# Interface substitutions in a minibinder against the late promoter transcription accessory protein

Target sequence: MNEPMLAKFILSFLVDKEDYKELSQEQQELVFLTCRTIMTAIYNSIKYENVYPVIMCGDAEAKETILKAIQSVRDILPSVKKITVYTIQ

Starting minibinder, 92 residues: MELFKKLLLKLLRRVAKQNPNDEPILKAIERVEKNLPFQILIVNPYSEEVQKEIDKALEEAKKYPNSIVAGPFKVGGRTFYTINILPDKKKQ

Here is the predicted structure of the unmutated complex.
């Protein structure tokens, strides 16, 4: 499996190409690695049918970013499970 | 092995306490208690107290034979990890 190609695939659904170009380099890196993190969860849920993903974040910004990425994938791949993201205090 | 399970449950129960009656987290706790496969994605940073608990769980996960820890992936002051508990190879 070509993980860089899959991450770019997720990125193309998470952020409009023109909007992505206008992001700072730091923001672009955050979006890209968020996409790779989500791809790892999706990949493992597909490869291991019985795996049940849980996502924990330290703040609401990270939670929102991850939820948007997941929803973008689910809009195209409806078989992807709903993944709940939690903040922990 | 038992230590890893205790540390993971402590984290998940903290989430459950902060999210009363949340079915997905209760199901995750049940799966851990039954030694069923699961995945947890951890996005740092956290408060110092929670970070210490997470660090202990990550270290113990590396010792657990059916787990794979991926990461750290560092971006924008955040660190991403996954802990993947794999199915037993001998089960069908």
């Amino acid at each position: 499996m070509n993980e860089p190609m899959l991450a770019k695939f997720i990125l193309s659904f998470l952020v409009d190409k023109e909007d992505y170009k206008e992001l700072s380099q730091e923001q672009q890196e955050l979006v890209f690695l968020t996409c790779r993190t989500i791809m790892t969860a999706i990949y493992n849920s597909i490869k291991y049918e019985n795996v049940y993903p849980v996502i924990m974040c330290g703040d609401a910004e990270a939670k929102e970013t991850i939820l948007k990425a997941i929803q973008s994938v689910r809009d195209i791949l409806p078989s992807v499970k709903k993944i709940t993201v939690y903040t922990i205090q | 092995m038992e230590l890893f399970k205790k540390l993971l449950l402590k984290l998940l129960r903290r989430v459950a306490k902060q999210n009363p009656n949340d079915e997905p987290i209760l199901k995750a706790i049940e799966r851990v208690e039954k030694n069923l496969p699961f995945q947890i994605l951890i996005v740092n940073p956290y408060s110092e107290e929670v970070q210490k608990e997470i660090d202990k769980a990550l270290e113990e996960a590396k010792k657990y034979p059916n787990s794979i820890v991926a990461g750290p992936f560092k971006v924008g002051g955040r660190t991403f990890y996954t802990i993947n508990i794999l199915p037993d190879k001998k089960k069908q």

The modelled site on the late promoter transcription accessory protein centred on the target strand Val54–Cys57, which paired with binder strand 1. On one side, binder helices 1 and 2 covered target Tyr52, Tyr86 and Ile88. On the other, binder strands 3 and 4 met the target helix bearing Leu30, Leu33 and Thr37.

All structures and binding effects here were computed and would need confirming by experiment. Each round applied one or more swaps to the current lead, initially the starting design.

## The flanking helices and the edge of the sheet

Round 1 introduced A28T/R78M. Binder Ala28, in helix 2, had rested on target Tyr52, and binder Arg78, in strand 4, had formed a salt bridge with target Asp59. In predicted standing, the pair matched the current lead and was not kept. Thr28 reached target Val54 and Met78 target Ala62, so new nonpolar contacts may have offset the lost charge pair.

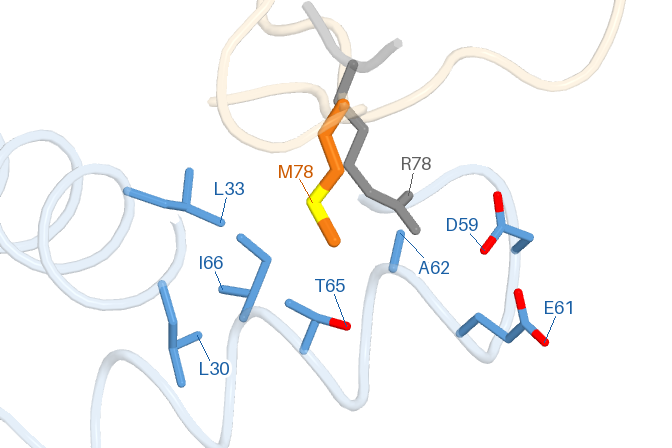
R78M near target Asp59, Glu61 and Ala62, with the old side chain gray, the new one orange and target residues blue. These views use one predicted model apiece and draw its polar contacts as dashes; the text goes by what most predictions agree on, which may be fewer bonds.

Round 2, A28D/G76N, replaced the same alanine and a loop glycine that had no stable target contact. With these swaps, the binder was predicted to bind about as tightly, and the current lead stood. Asp28 touched target Val54 and hydrogen-bonded to target Tyr86, while Asn76 grazed target Glu26. Binder Asp22 lost its own bond to that tyrosine, suggesting an exchange of partners without net gain.

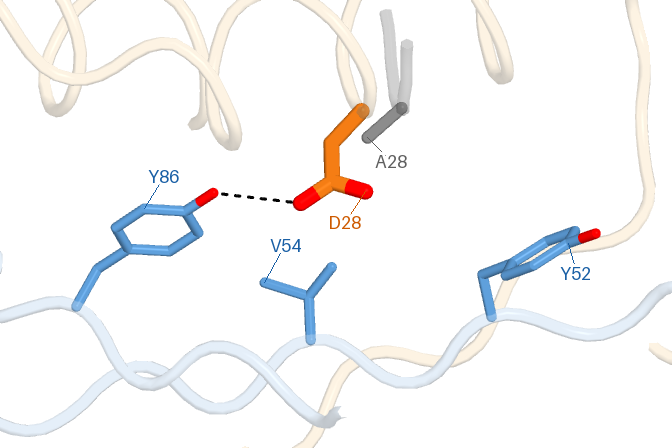
A28D beside target Tyr52, Val54 and Tyr86.

Round 3 placed I25Y/K27L in helix 2, where Ile25 had lain against target Tyr86 and Lys27 against target Tyr52. This variant was a weaker predicted binder than the current lead and was dropped. It could not be placed reliably on the target. Tyrosine may have been too bulky at position 25, but neither swap was tested alone.

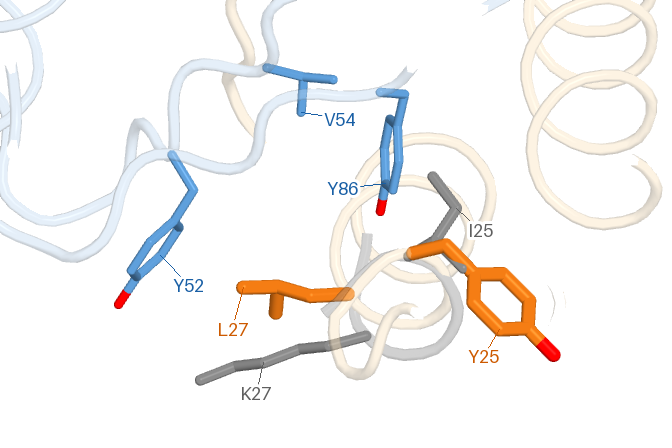
I25Y/K27L with target Tyr52, Val54 and Tyr86.

Round 4 assessed Q18S/R78G. Binder Gln18, in helix 1, had hydrogen-bonded to the backbone of target Gln89, and Arg78 had paired with target Asp59. The variant underperformed the current lead in the prediction and was discarded. No dependable binding geometry emerged. The shorter side chains probably forfeited both contacts, and glycine may have loosened strand 4.

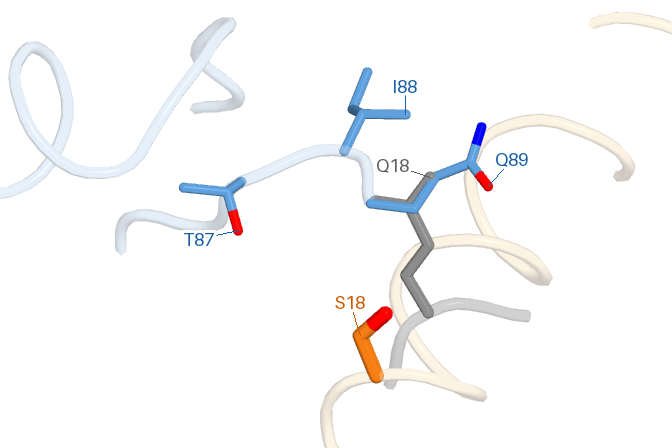
Q18S near target Thr87, Ile88 and Gln89.

## The central strand and its neighbours

Round 5 made Q39T in strand 1. Gln39 had touched target Ala41 and Pro53 and shared backbone hydrogen bonds with target Tyr52 and Val54. The Q39T form was predicted to grip the target more tightly and became the current lead. Thr39 kept only the bond to target Val54, but binder Phe38 and Tyr46 gained packing against target Val54 and Met56, respectively. Threonine favors strands and may have helped seat these neighbours.

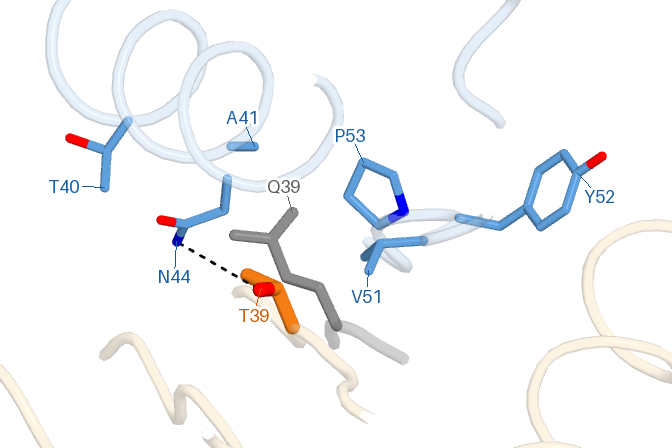
Q39T among target Thr40, Ala41, Tyr52 and Pro53.

Round 6 tested Y46K/F80Y. In the loop after strand 1, Tyr46 had contacted target Met56, Cys57, Gly58 and Ile88; in strand 4, Phe80 had touched target Leu30, Leu33 and Thr34. The pair seemed to help predicted binding and was carried forward. The binder shifted, with Lys46 forming a salt bridge to target Asp59, Tyr80 resting on target Thr34, and binder Leu12 reaching target Val54 and Met56. Charge pairing plausibly contributed, although the two swaps were not separated.

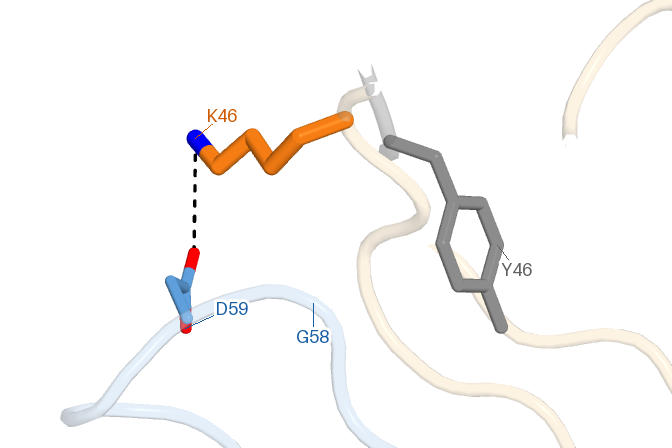
Y46K near target Gly58 and Asp59, with the old binder laid onto the new pose.

Round 7 introduced N19D/I25L. Both loop residue Asn19 and helix residue Ile25 had touched target Tyr86, the latter also target Val54. With these swaps, modelled binding appeared about as tight, and neither was retained. Leu25 kept both partners, as might be expected of a similar aliphatic side chain, whereas Asp19 made no lasting contact.

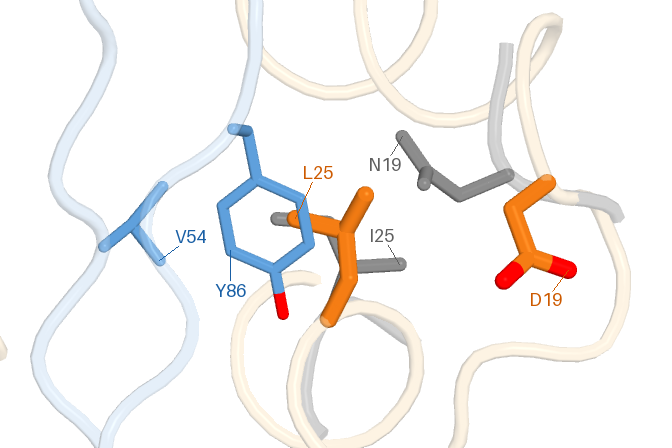
N19D/I25L beside target Val54 and Tyr86.

## The loop after strand 1 and the surface of helix 2

Round 8 applied N44Y/Y80F. Binder Asn44 had made a backbone hydrogen bond with target Gly58, bonded to target Asp59 and nestled against target Ala62; Tyr80 had touched target Thr34. The variant was a far weaker predicted binder and was rejected. The complex had no reliable arrangement. Because earlier designs had accommodated Phe80, the ring at position 44 was the likelier cause.

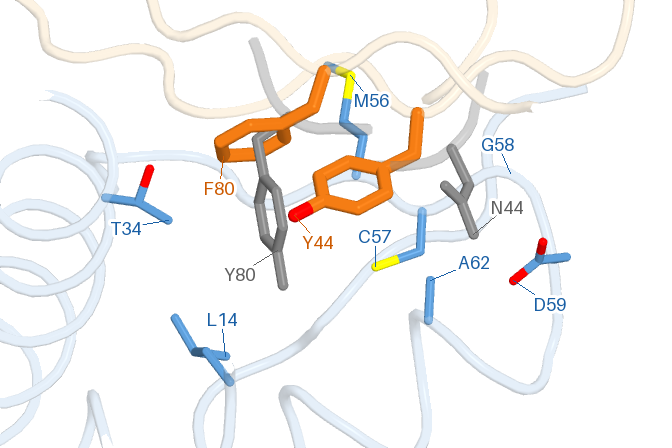
N44Y/Y80F laid onto the earlier pose, with target Thr34, Gly58, Asp59 and Ala62.

Round 9 assessed N44K/V50A, changing that asparagine along with Val50 of helix 3, which had leaned on target Ile88. Predicted binding fell far below that of the current lead, which stayed in place. No trustworthy pose was found. Lysine may have been too long to reproduce the asparagine contacts despite the nearby acid, and alanine may have sacrificed hydrophobic packing.

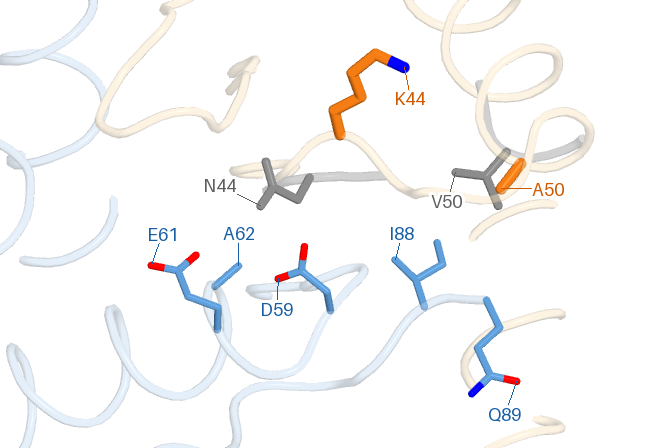
N44K/V50A laid onto the earlier pose, with target Asp59, Ala62 and Ile88.

Round 10 tested N44H alone at the position facing target Gly58, Asp59 and Ala62. This form was predicted to grip far less tightly and was set aside. His44 kept the backbone bond to target Gly58 but lost the other two partners, and binder Val43 also left target Ala62. Backbone pairing apparently could not replace the fit of the small amide side chain.

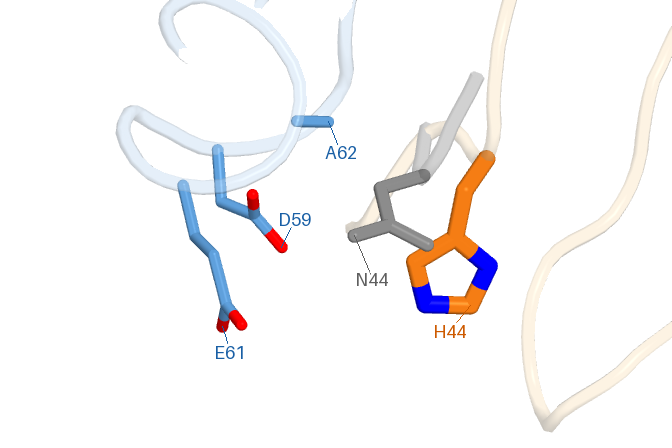
N44H near target Asp59, Glu61 and Ala62.

Round 11 made E23R in helix 2, where Glu23 had no persistent target partner. The charge reversal seemed not to matter for predicted binding, and the current lead was unchanged. Arg23 likewise made no stable contact, consistent with an exposed position.

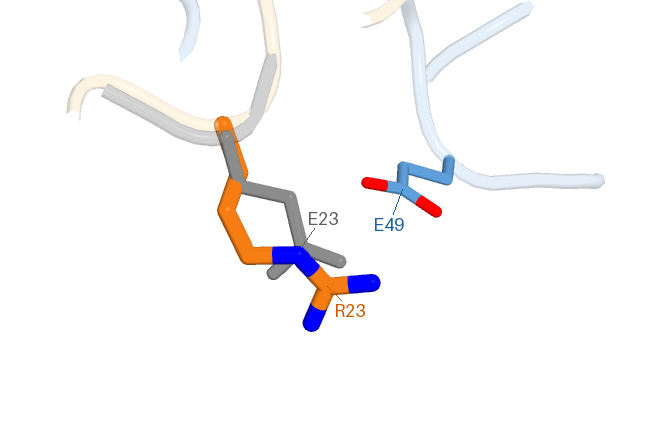
E23R with target Glu49.

Round 12, N44F, again replaced the asparagine that bonded to target Asp59. Its computed standing was far below the current lead, and it was not adopted. The binder could not be positioned with confidence. Like the other replacements here, phenylalanine was larger than asparagine and lacked its amide, so both size and hydrogen bonding may have mattered.

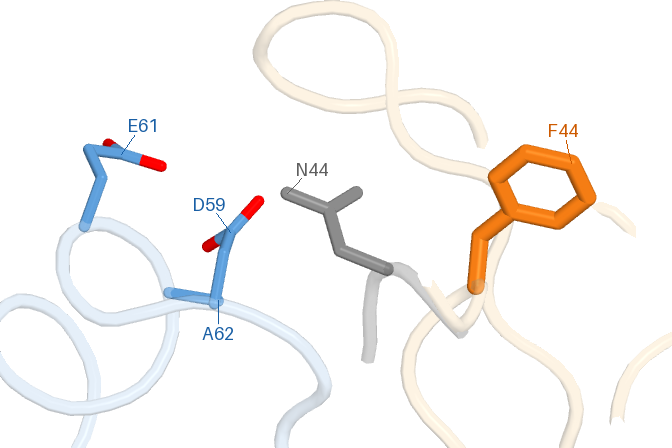
N44F laid onto the earlier pose, with target Asp59, Glu61 and Ala62.

## The sheet face and the helical rim

Round 13 introduced R14N/T82N. Arg14, in helix 1, had touched target Ile88 and bonded to the backbone of target Gln89; Thr82, in strand 4, had only brushed target Leu33, Thr34 and Thr37. With both swaps, the binder was predicted to bind more tightly and became the current lead. Asn14 had no regular partner, but Asn82 packed against target Leu33 and hydrogen-bonded to target Thr37. Its longer polar side chain may have bridged the gap, although it was not tested alone.

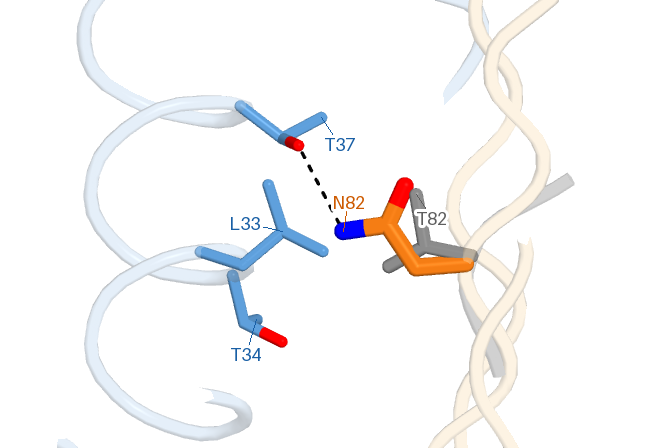
T82N facing target Leu33, Thr34 and Thr37.

Round 14 applied V43A/A70M. Val43, in strand 1, had paired with the backbone of target Met56 and Gly58 and contacted target Cys57 and Ala62; Ala70, in strand 2, had touched target Leu30. The variant was a much weaker predicted binder and was dropped. It yielded no credible pose. A cavity at position 43, crowding at position 70, or both could have been responsible.

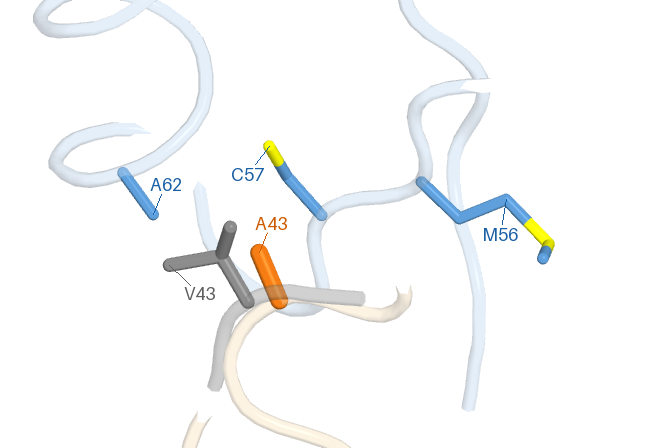
V43A laid onto the earlier pose, with target Met56, Cys57 and Ala62.

Round 15 reassessed E23R, now alongside Asn14 and Asn82, with Glu23 still lacking a stable target contact. The variant outperformed the current lead in predicted binding and replaced it. Arg23 merely skimmed target Asn50, and the contacts did not explain the difference from round 11.

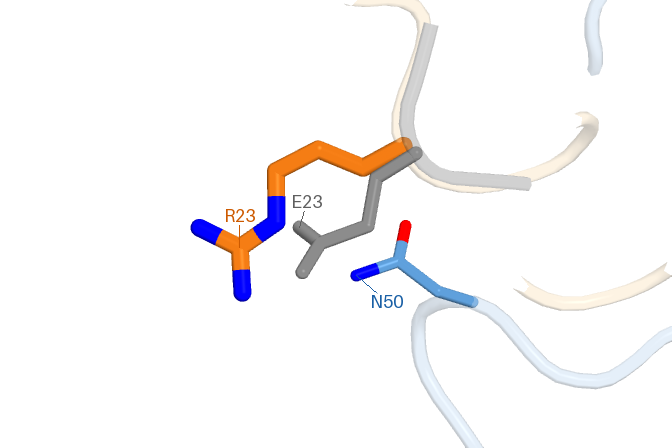
E23R with target Asn50.

Round 16, N14R/T39Q, restored two starting residues. Asn14 had lacked a steady partner, while Thr39 had touched target Thr37 and Pro53 and paired with target Val54. This form was predicted to hold the target more tightly and was kept. Arg14 made no lasting contact, Gln39 lay against target Thr40 and Pro53 with the backbone pairing intact, and binder Lys46 regained its salt bridge to target Asp59. The preference at position 39 may have changed with the intervening swaps, but the two reversions were not separated.

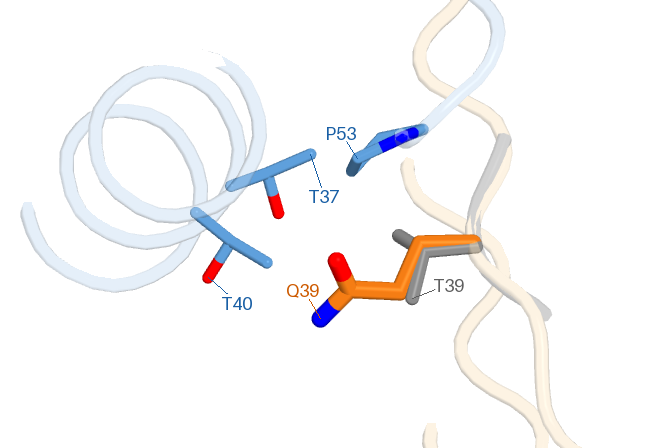
T39Q near target Thr37, Thr40 and Pro53.

## The whole interface

The best design came from round 16. It carried E23R/Y46K/F80Y/T82N, had a confidently modelled interface and was predicted to bind far better than the start.

Final sequence: MELFKKLLLKLLRRVAKQNPNDRPILKAIERVEKNLPFQILIVNPKSEEVQKEIDKALEEAKKYPNSIVAGPFKVGGRTYYNINILPDKKKQ

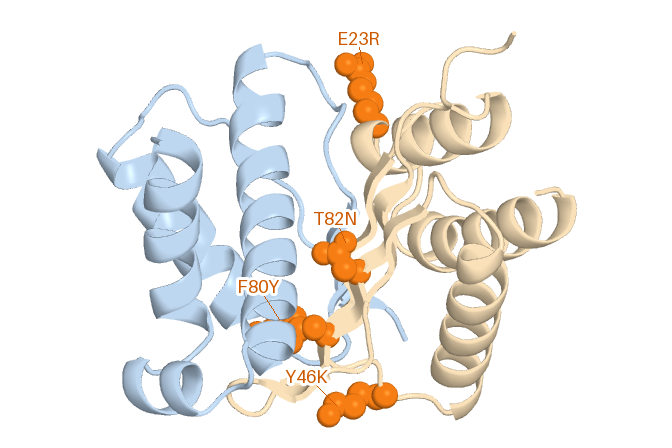
The final complex, with the target pale blue, the binder pale orange and side chains that differ from the start as orange spheres.

The predictions favored a binder strand paired with target Val54–Gly58 and carrying aliphatic Ile40, Leu41 and Val43. The clearest preference was for the compact amide of binder Asn44 against target Asp59 and Ala62, and the best design also offered that acid a positive charge from Lys46. On one flank, nonpolar binder Leu12, Val15, Ile25 and Val50 covered target Val54, Met56, Tyr86 and Ile88. On the other, binder Tyr80 and Asn82 supplied an aromatic ring for target Thr34 and a hydrogen bond for target Thr37. The value of arginine at binder position 23, and of threonine or glutamine at 39, appeared to depend on context.

The predictions disfavored rings or lysine at binder position 44. On the less direct evidence of paired swaps, they also argued against added bulk at binder positions 25 and 70, alanine at 43 or 50, and shortening Gln18 and Arg78 together.